Q: The target is a bacterial BrnT family toxin, and the binder is a 90-residue minibinder.

Target sequence: MDYEWDPRKAAHNLSKHGVDFADAVVALEDENALTIEDRDSGELRFKTLGMGPYLKVLYVVHAERGNNRIRIISARRATRREIRQYYQGLDHHG

Starting design: SEPFRYAAEYLSPEFRERVRGMSRVRLRIAYHLAGTLVRIALRLKRDDPRLAEWVEEAEELRRRFESASKEEQAEIVLRLFALAIRIAEA

This is the structural model for those sequences.
Amino acid sequence: MDYEWDPRKAAHNLSKHGVDFADAVVALEDENALTIEDRDSGELRFKTLGMGPYLKVLYVVHAERGNNRIRIISARRATRREIRQYYQGLDHHG
Amino acid sequence: SEPFRYAAEYLSPEFRERVRGMSRVRLRIAYHLAGTLVRIALRLKRDDPRLAEWVEEAEELRRRFESASKEEQAEIVLRLFALAIRIAEA
């Protein structure tokens, strides 16, 4: 899996949200991440709730570029509702 | 990129105490994060001749997690974080 992003957007995202796109990579690699298709944008994008470094749930918007390439568009910390959604996804009993 | 700039935090006494104080639910979350970091580190080092040894070490720790006491689960989590860092910095 290869990750890419626009360096200018990464710098803006870090300034605005305090989230490094490199941290978003960790969240996208989370085996328990919740991903849904974002059909509102008119282009194929995805929203992922995943566990980032420092044990914080991140909300990551990304697009597929084909052949195992993912473009990171934005990343922020999850809201309280989104954190609950992530934990509810983990509520599995064997 | 720099997937492991947070190595100093994960090896710190403060992080160690935080993990040892976690509930079983929080330990499971931390366990999966540590596993993710190990997987990323192994991919970064996929051409290193030590790869098989690191995989075996990770698998041994992971086999023990589900049946371990809470205290042992915390120690397994800490060892997996340390292993990820050791691989990434090799």

How does this design sit on the target?

A: Every structure and outcome here is a computed prediction, untested by experiment. The binder's third helix lies along the toxin, setting I29, L33 and L37 against a largely nonpolar surface that includes target V26, M51, P53, L55 and Y87. Further along, binder T36, R39, I40 and R43 gather around target E29. Near the binder's N-terminus, R5 pairs with target D20 and D23, while binder Y6, E9 and Y10 meet target Y54.

Q: In the first round, does R26→I + H32→N tighten or loosen the modelled complex?

A: Neither; predicted binding is about the same, so the start remains the working design. Binder R26 and H32 originally hydrogen-bond to target Y87 and E31, respectively. The variant cannot be placed reliably, so what replaces those bonds is unclear.

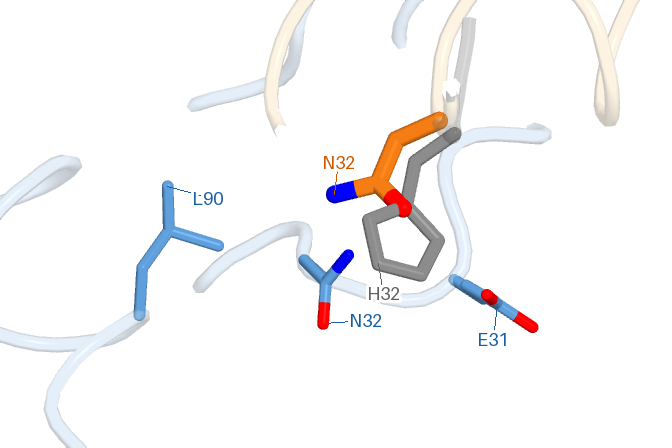
Binder H32→N near target E31, N32 and L90, with the old side chain gray, the new one orange and target residues blue. Here and below, any dashes link polar atoms that lie close in one sampled model; the text follows the consensus of the predictions, so the two can differ.

Q: Is Y10→R + R18→L deleterious to binding?

A: Yes, it is predicted to be, and it is dropped. Binder Y10, in the first helix, hydrogen-bonds to the backbone of target Y54, which R18 grazes from the binder's second helix. Losing the tyrosine may matter, but the new contacts are uncertain and neither edit can be singled out.

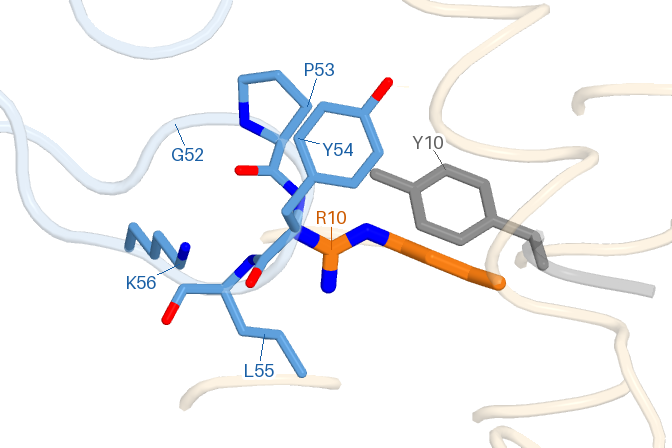
Binder Y10→R, overlaid on the earlier design's pose, near target P53, Y54 and L55.

Q: Can Y31→F be regarded as beneficial for engaging the target?

A: No, it is computed to be detrimental and is set aside. Binder Y31, in the third helix, has no stable target contact, and the variant has no dependable placement. The edit removes only a hydroxyl, and the contacts do not explain the loss.

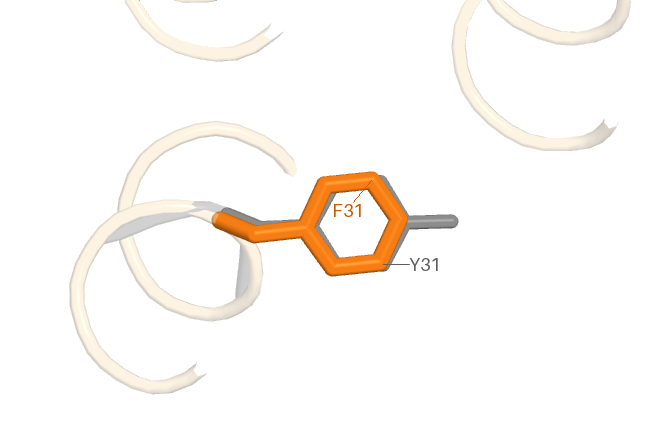
Binder Y31→F, with no target residue close enough to draw.

Q: Does G35→K + L44→E tighten or loosen the complex?

A: It tightens the modelled complex and becomes the working design. In the third helix, binder G35 has no lasting contact, whereas K35 reaches target E31 to form a salt bridge. Binder position 44 stays off the target, and L33 loses its contact with target M51. The new charge pair is a plausible cause, though the edits are not separated.

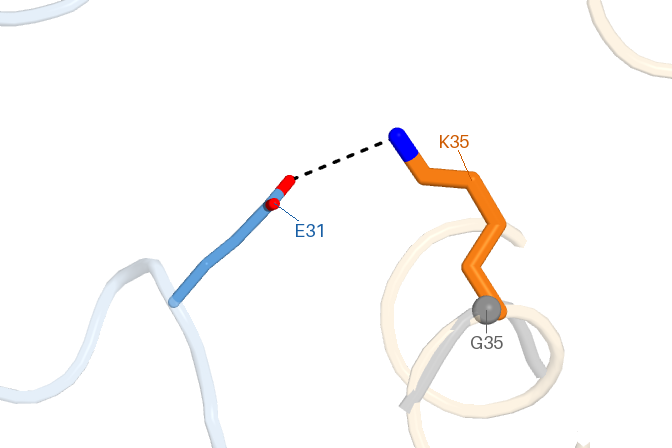
Binder G35→K beside target E31.

Q: Is A30→M + H32→R harmful to binding?

A: Yes, predicted binding falls sharply, and the pair is discarded. Binder A30 just brushes target L55, and binder H32 hydrogen-bonds to target E31. Both replacements are longer and might crowd the interface, but the resulting arrangement is too uncertain to tell.

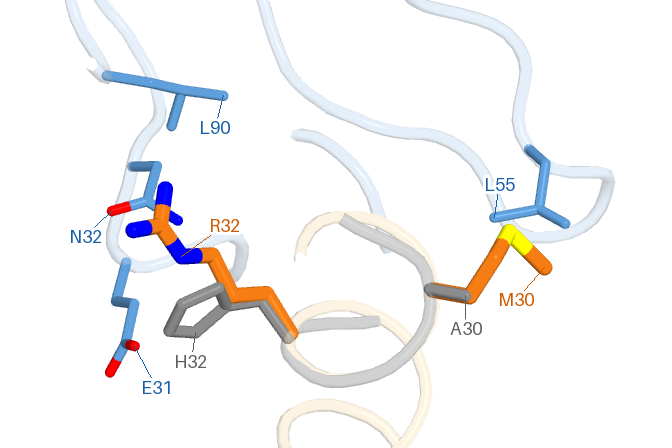
Binder A30→M + H32→R, overlaid on the earlier design's pose, near target E31, N32, L55 and L90.

Q: Does R5→Y benefit engagement of the target?

A: No, it is predicted to be detrimental, so R5 stays. This binder loop residue forms salt bridges with target D20 and D23. The tyrosine's position is unresolved, but a neutral ring presumably serves those carboxylates less well than a positive charge.

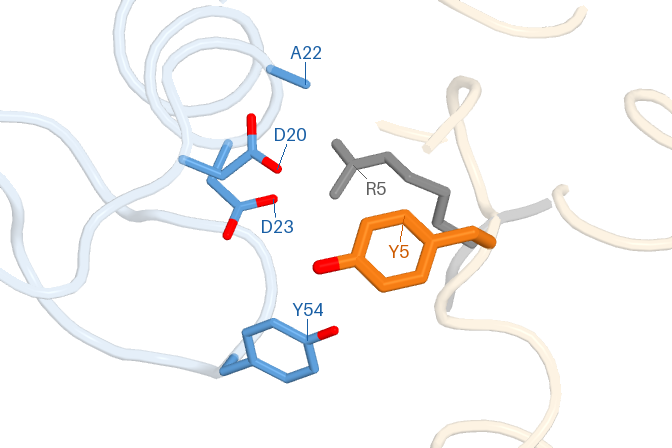
Binder R5→Y near target D20, A22, D23 and Y54.

Q: Is the modelled complex tighter or looser with V25→R?

A: Much tighter, by prediction, and the edit joins the working design. Binder V25, early in the third helix, makes no consistent contact. Arginine reaches out to form a salt bridge with target D91 and a hydrogen bond to the backbone of target Y87. Its length and charge probably account for the gain.

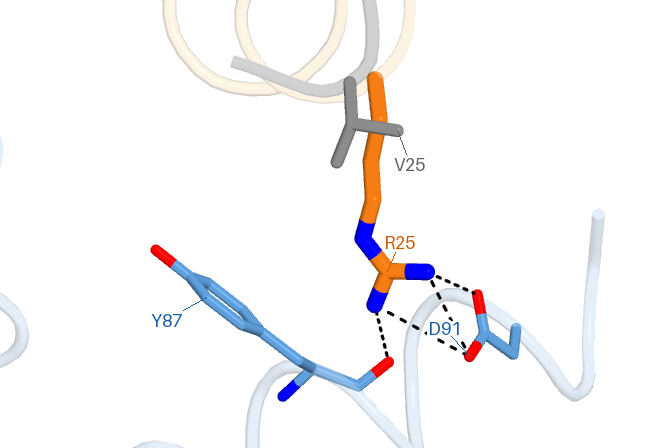
Binder V25→R with target Y87 and D91.

Q: Is I29→E + R39→I deleterious?

A: Yes, severely so in the prediction, and neither is kept. Binder I29 rests against target M51, Y87 and L90, while binder R39 holds target E29 by a salt bridge and a backbone hydrogen bond. No trustworthy arrangement emerges afterwards. Putting a charge on a greasy patch and removing a charge pair could each be costly.

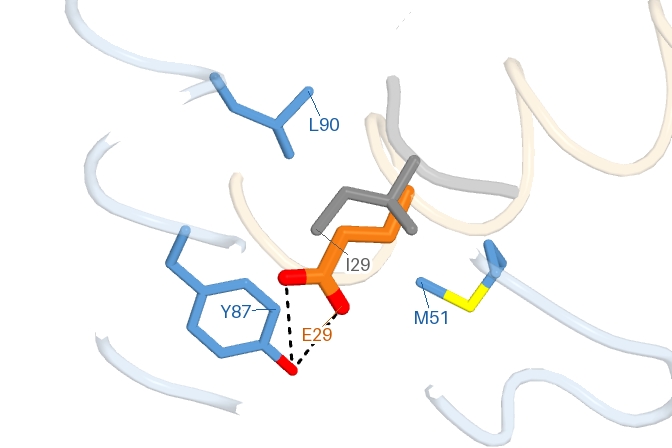
Binder I29→E near target M51, Y87 and L90.

Q: Can M22→R + H32→N be counted as beneficial?

A: No, it is computed to be highly detrimental and is dropped. Binder M22, in a loop, lightly touches target L55, and binder H32 skims target E31 and N32. The new contacts are uncertain. Since H32→N was part of a neutral pair earlier, suspicion leans toward the arginine beside a nonpolar leucine.

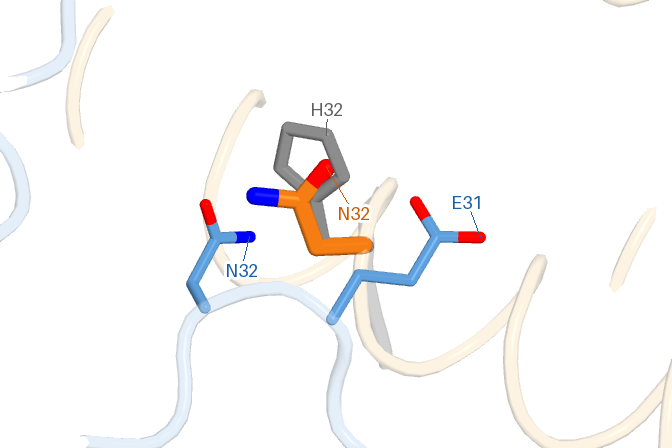
Binder H32→N near target E31 and N32.

Q: Does L33→F tighten or loosen the complex?

A: It greatly loosens the modelled complex, so leucine stays. Binder L33 nestles against target G52, P53 and L55 from the middle of the third helix. The variant cannot be positioned with confidence. Phenylalanine is also nonpolar, which suggests that the trouble is the size or shape of its rigid ring.

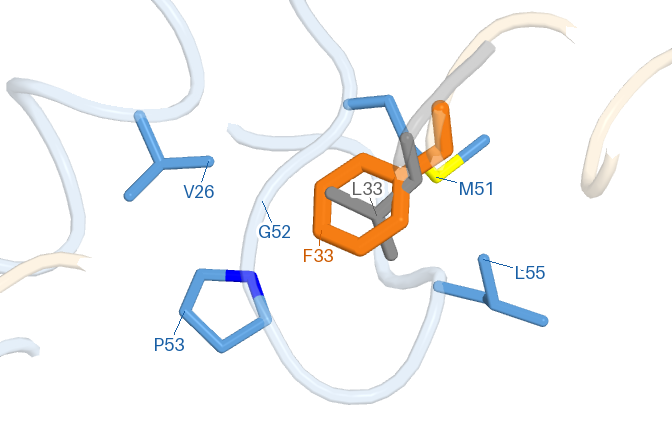
Binder L33→F among target V26, M51, G52, P53 and L55.

Q: Is M22→F deleterious to binding?

A: Yes, the predicted loss is large, and M22 is retained. Phenylalanine sits more fully against target L55 than the binder's methionine does, so the contacts do not explain this result. More contact need not mean a better design.

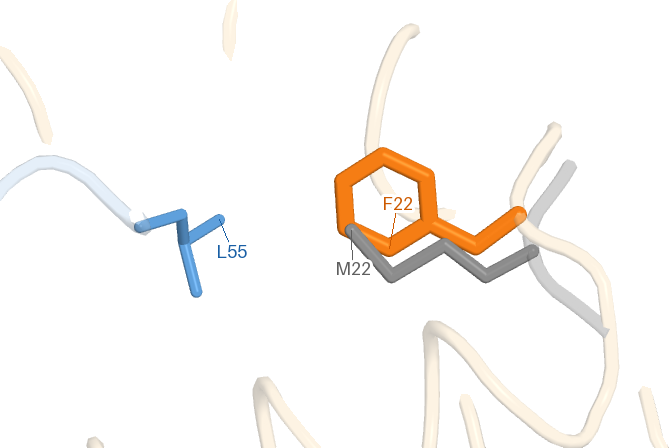
Binder M22→F beside target L55.

Q: Is S1→M + H32→N beneficial for engagement?

A: Yes, strongly so in the prediction, and both enter the working design. Binder position 1 has no stable target contact before or after. Binder H32 grazes target E31 and N32, whereas the new asparagine grazes only the latter. Elsewhere, binder Y6 gains contact with target V26. These modest shifts hardly explain so large a gain, and given the mixed outcomes of pairs containing H32→N, neither edit can take the credit.

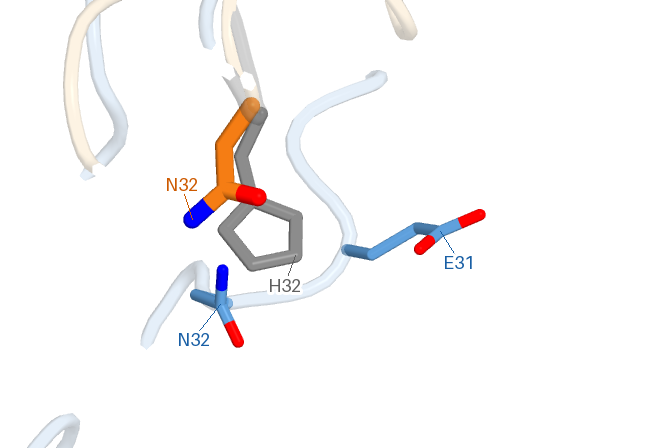
Binder H32→N alongside target E31 and N32.

Q: Does I29→M + A30→L make the complex tighter or looser?

A: The modelled complex is far looser, and the working design stands. Binder I29 lies against target M51 and Y87, with binder A30 at the edge of target L55. The variant's placement is unreliable, but reshaping two neighbouring side chains may keep the helix from seating.

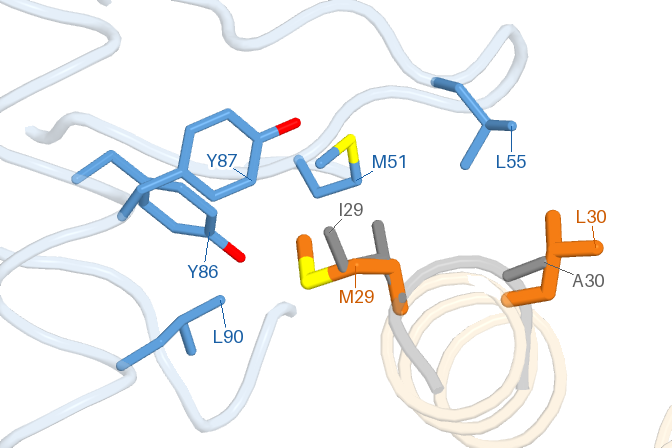
Binder I29→M + A30→L near target M51, L55, Y86, Y87 and L90.

Q: Does E9→F + A30→V harm binding?

A: No, it is predicted to be roughly neutral, and it is not carried forward. Binder F9 leans on target Y54 as the glutamate does, and binder V30 meets target L55 more fully than alanine. Meanwhile, binder L33 trades target L55 for M51, and binder I29 loses target M51. The packing seems to be redistributed without net gain.

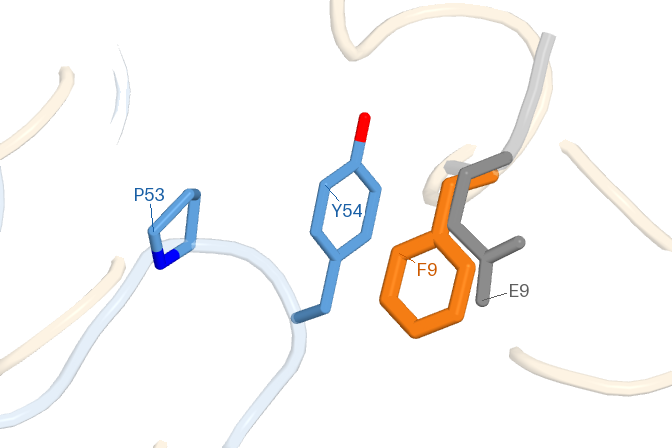
Binder E9→F near target P53 and Y54.

Q: Can R43→A be regarded as beneficial?

A: No, it is computed to be very detrimental, so R43 stays. This arginine in the binder's third helix forms a salt bridge with target E29, while alanine makes no lasting contact. As the edit comes alone, it is good evidence that this charge pair matters.

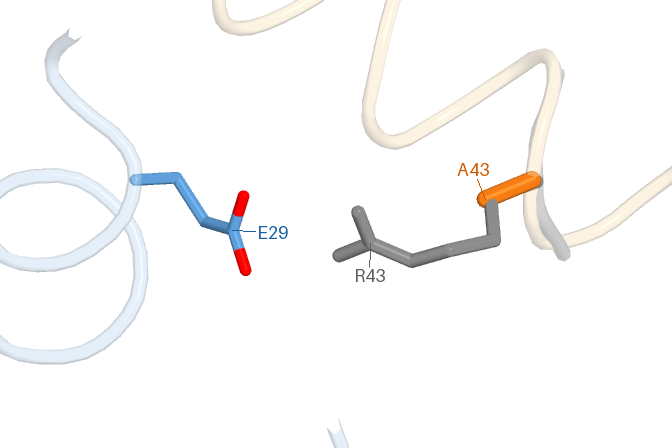
Binder R43→A beside target E29.

Q: Does I29→L + T36→A tighten or loosen the complex?

A: It loosens the modelled complex and is left behind. Binder L29 keeps target M51 and Y87 and adds Y86, while binder A36 still touches target E29. Binder N32 gains packing with target N32 and a hydrogen bond to target Y86, and binder Y10 moves its hydrogen bond from the backbone of target P53 to that of Y54. These contacts offer no clear reason for the decline.

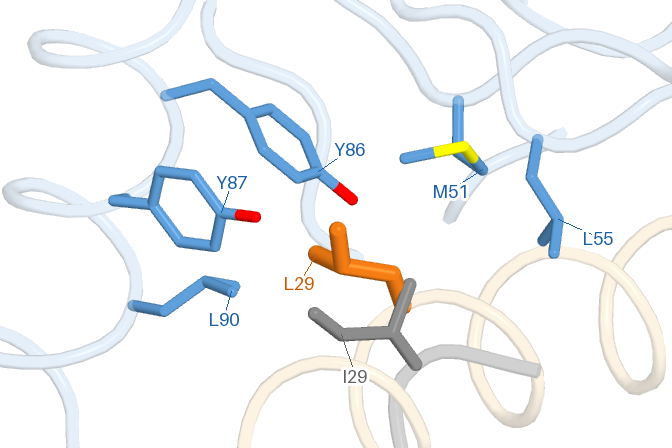
Binder I29→L among target M51, L55, Y86, Y87 and L90.

Q: Is Y6→R + L33→R deleterious?

A: Yes, predicted binding is far weaker, and both are rejected. Binder Y6 hydrogen-bonds to target D23 and fits against D23, V26, P53 and Y54, while binder L33 covers target P53 and L55. Where the arginines settle is unclear, but their charges probably suit these largely nonpolar surroundings poorly.

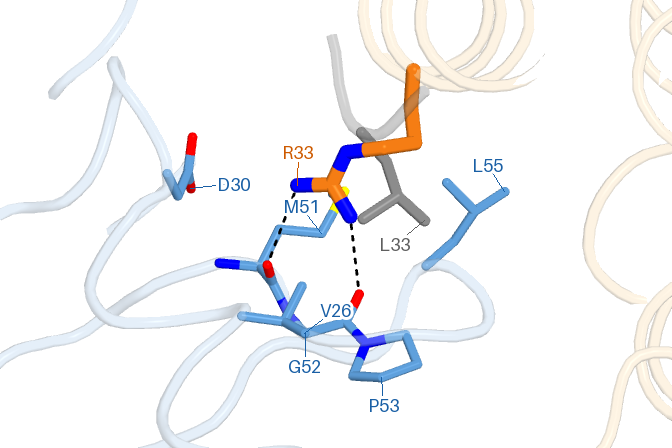
Binder L33→R near target V26, D30, M51, P53 and L55.

Q: Does L37→R help the binder engage the target?

A: No, the computed effect is strongly detrimental, so L37 remains. This leucine in the binder's third helix makes a hydrophobic contact with target V26. The variant has no convincing placement, and a likely reason is that valine offers nothing to balance a charge.

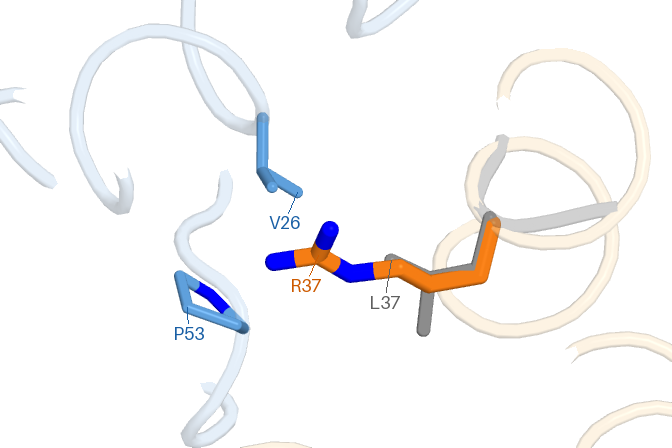
Binder L37→R, overlaid on the earlier design's pose, near target V26 and P53.

Q: Does Y6→K + Y10→K tighten or loosen the complex?

A: It greatly loosens the modelled complex and is not adopted. Binder K6 forms a salt bridge with target D23 and still touches Y54, but lacks the tyrosine's contacts with target V26 and P53. Binder K10 preserves the hydrogen bond to the backbone of target P53. Binder R5, however, loses its salt bridges to target D20 and D23, so the new charge pair may come at the expense of both packing and existing pairs.

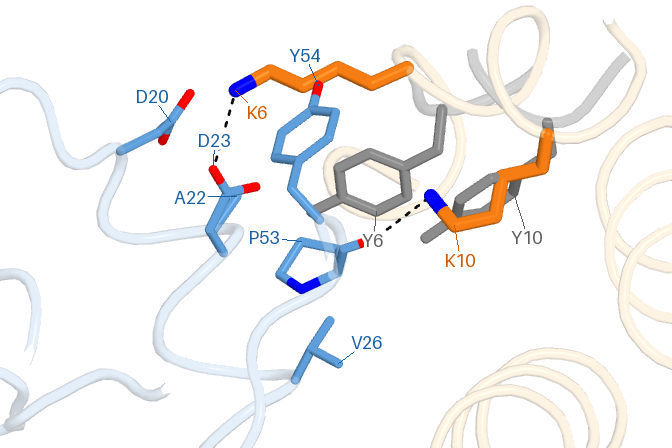
Binder Y6→K + Y10→K near target D20, D23, V26, P53 and Y54.

Q: Which design comes out best overall?

A: The working design carrying S1→M + V25→R + H32→N + G35→K + L44→E. It is predicted to bind far better than the start, with a confidently modelled interface.

Final sequence: MEPFRYAAEYLSPEFRERVRGMSRRRLRIAYNLAKTLVRIALREKRDDPRLAEWVEEAEELRRRFESASKEEQAEIVLRLFALAIRIAEA

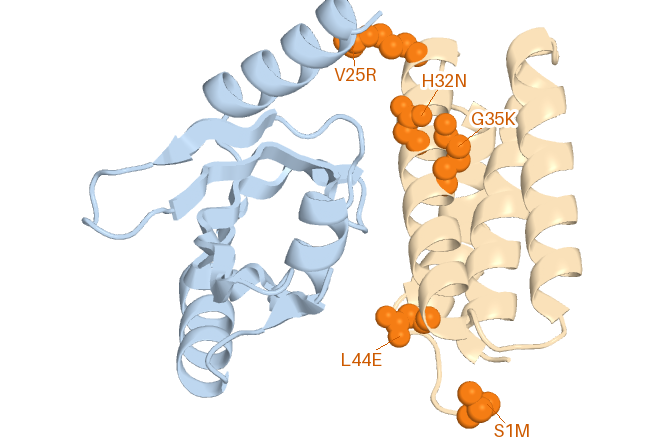
The whole final complex, with the target pale blue, the binder pale orange and side chains that differ from the start as orange spheres.

Q: What does this target want from a binder?

A: The predictions favor a closely fitted nonpolar centre bordered by positive charges. In the centre, they favor binder I29 against target M51 and Y87, L33 against target P53 and L55, and L37 against target V26. Binder Y6 adds both aromatic packing and a hydrogen bond to target D23, and binder Y10 bonds to the target backbone, though the evidence for binder positions 6, 10 and 29 comes from paired edits.

At the border, they favor long basic side chains facing acidic ones: binder R5 at target D20 and D23, and binder R39 and R43 at target E29. Binder R25 brings a large predicted gain and K35 is part of an improving pair, although their salt bridges to target D91 and E31 are not among the final design's main contacts.

The predictions argue against putting charge into the nonpolar centre, placing phenylalanine at binder position 22 or 33, or removing binder R5 or R43. They also favor keeping binder Y31, even though it makes no steady contact with the target.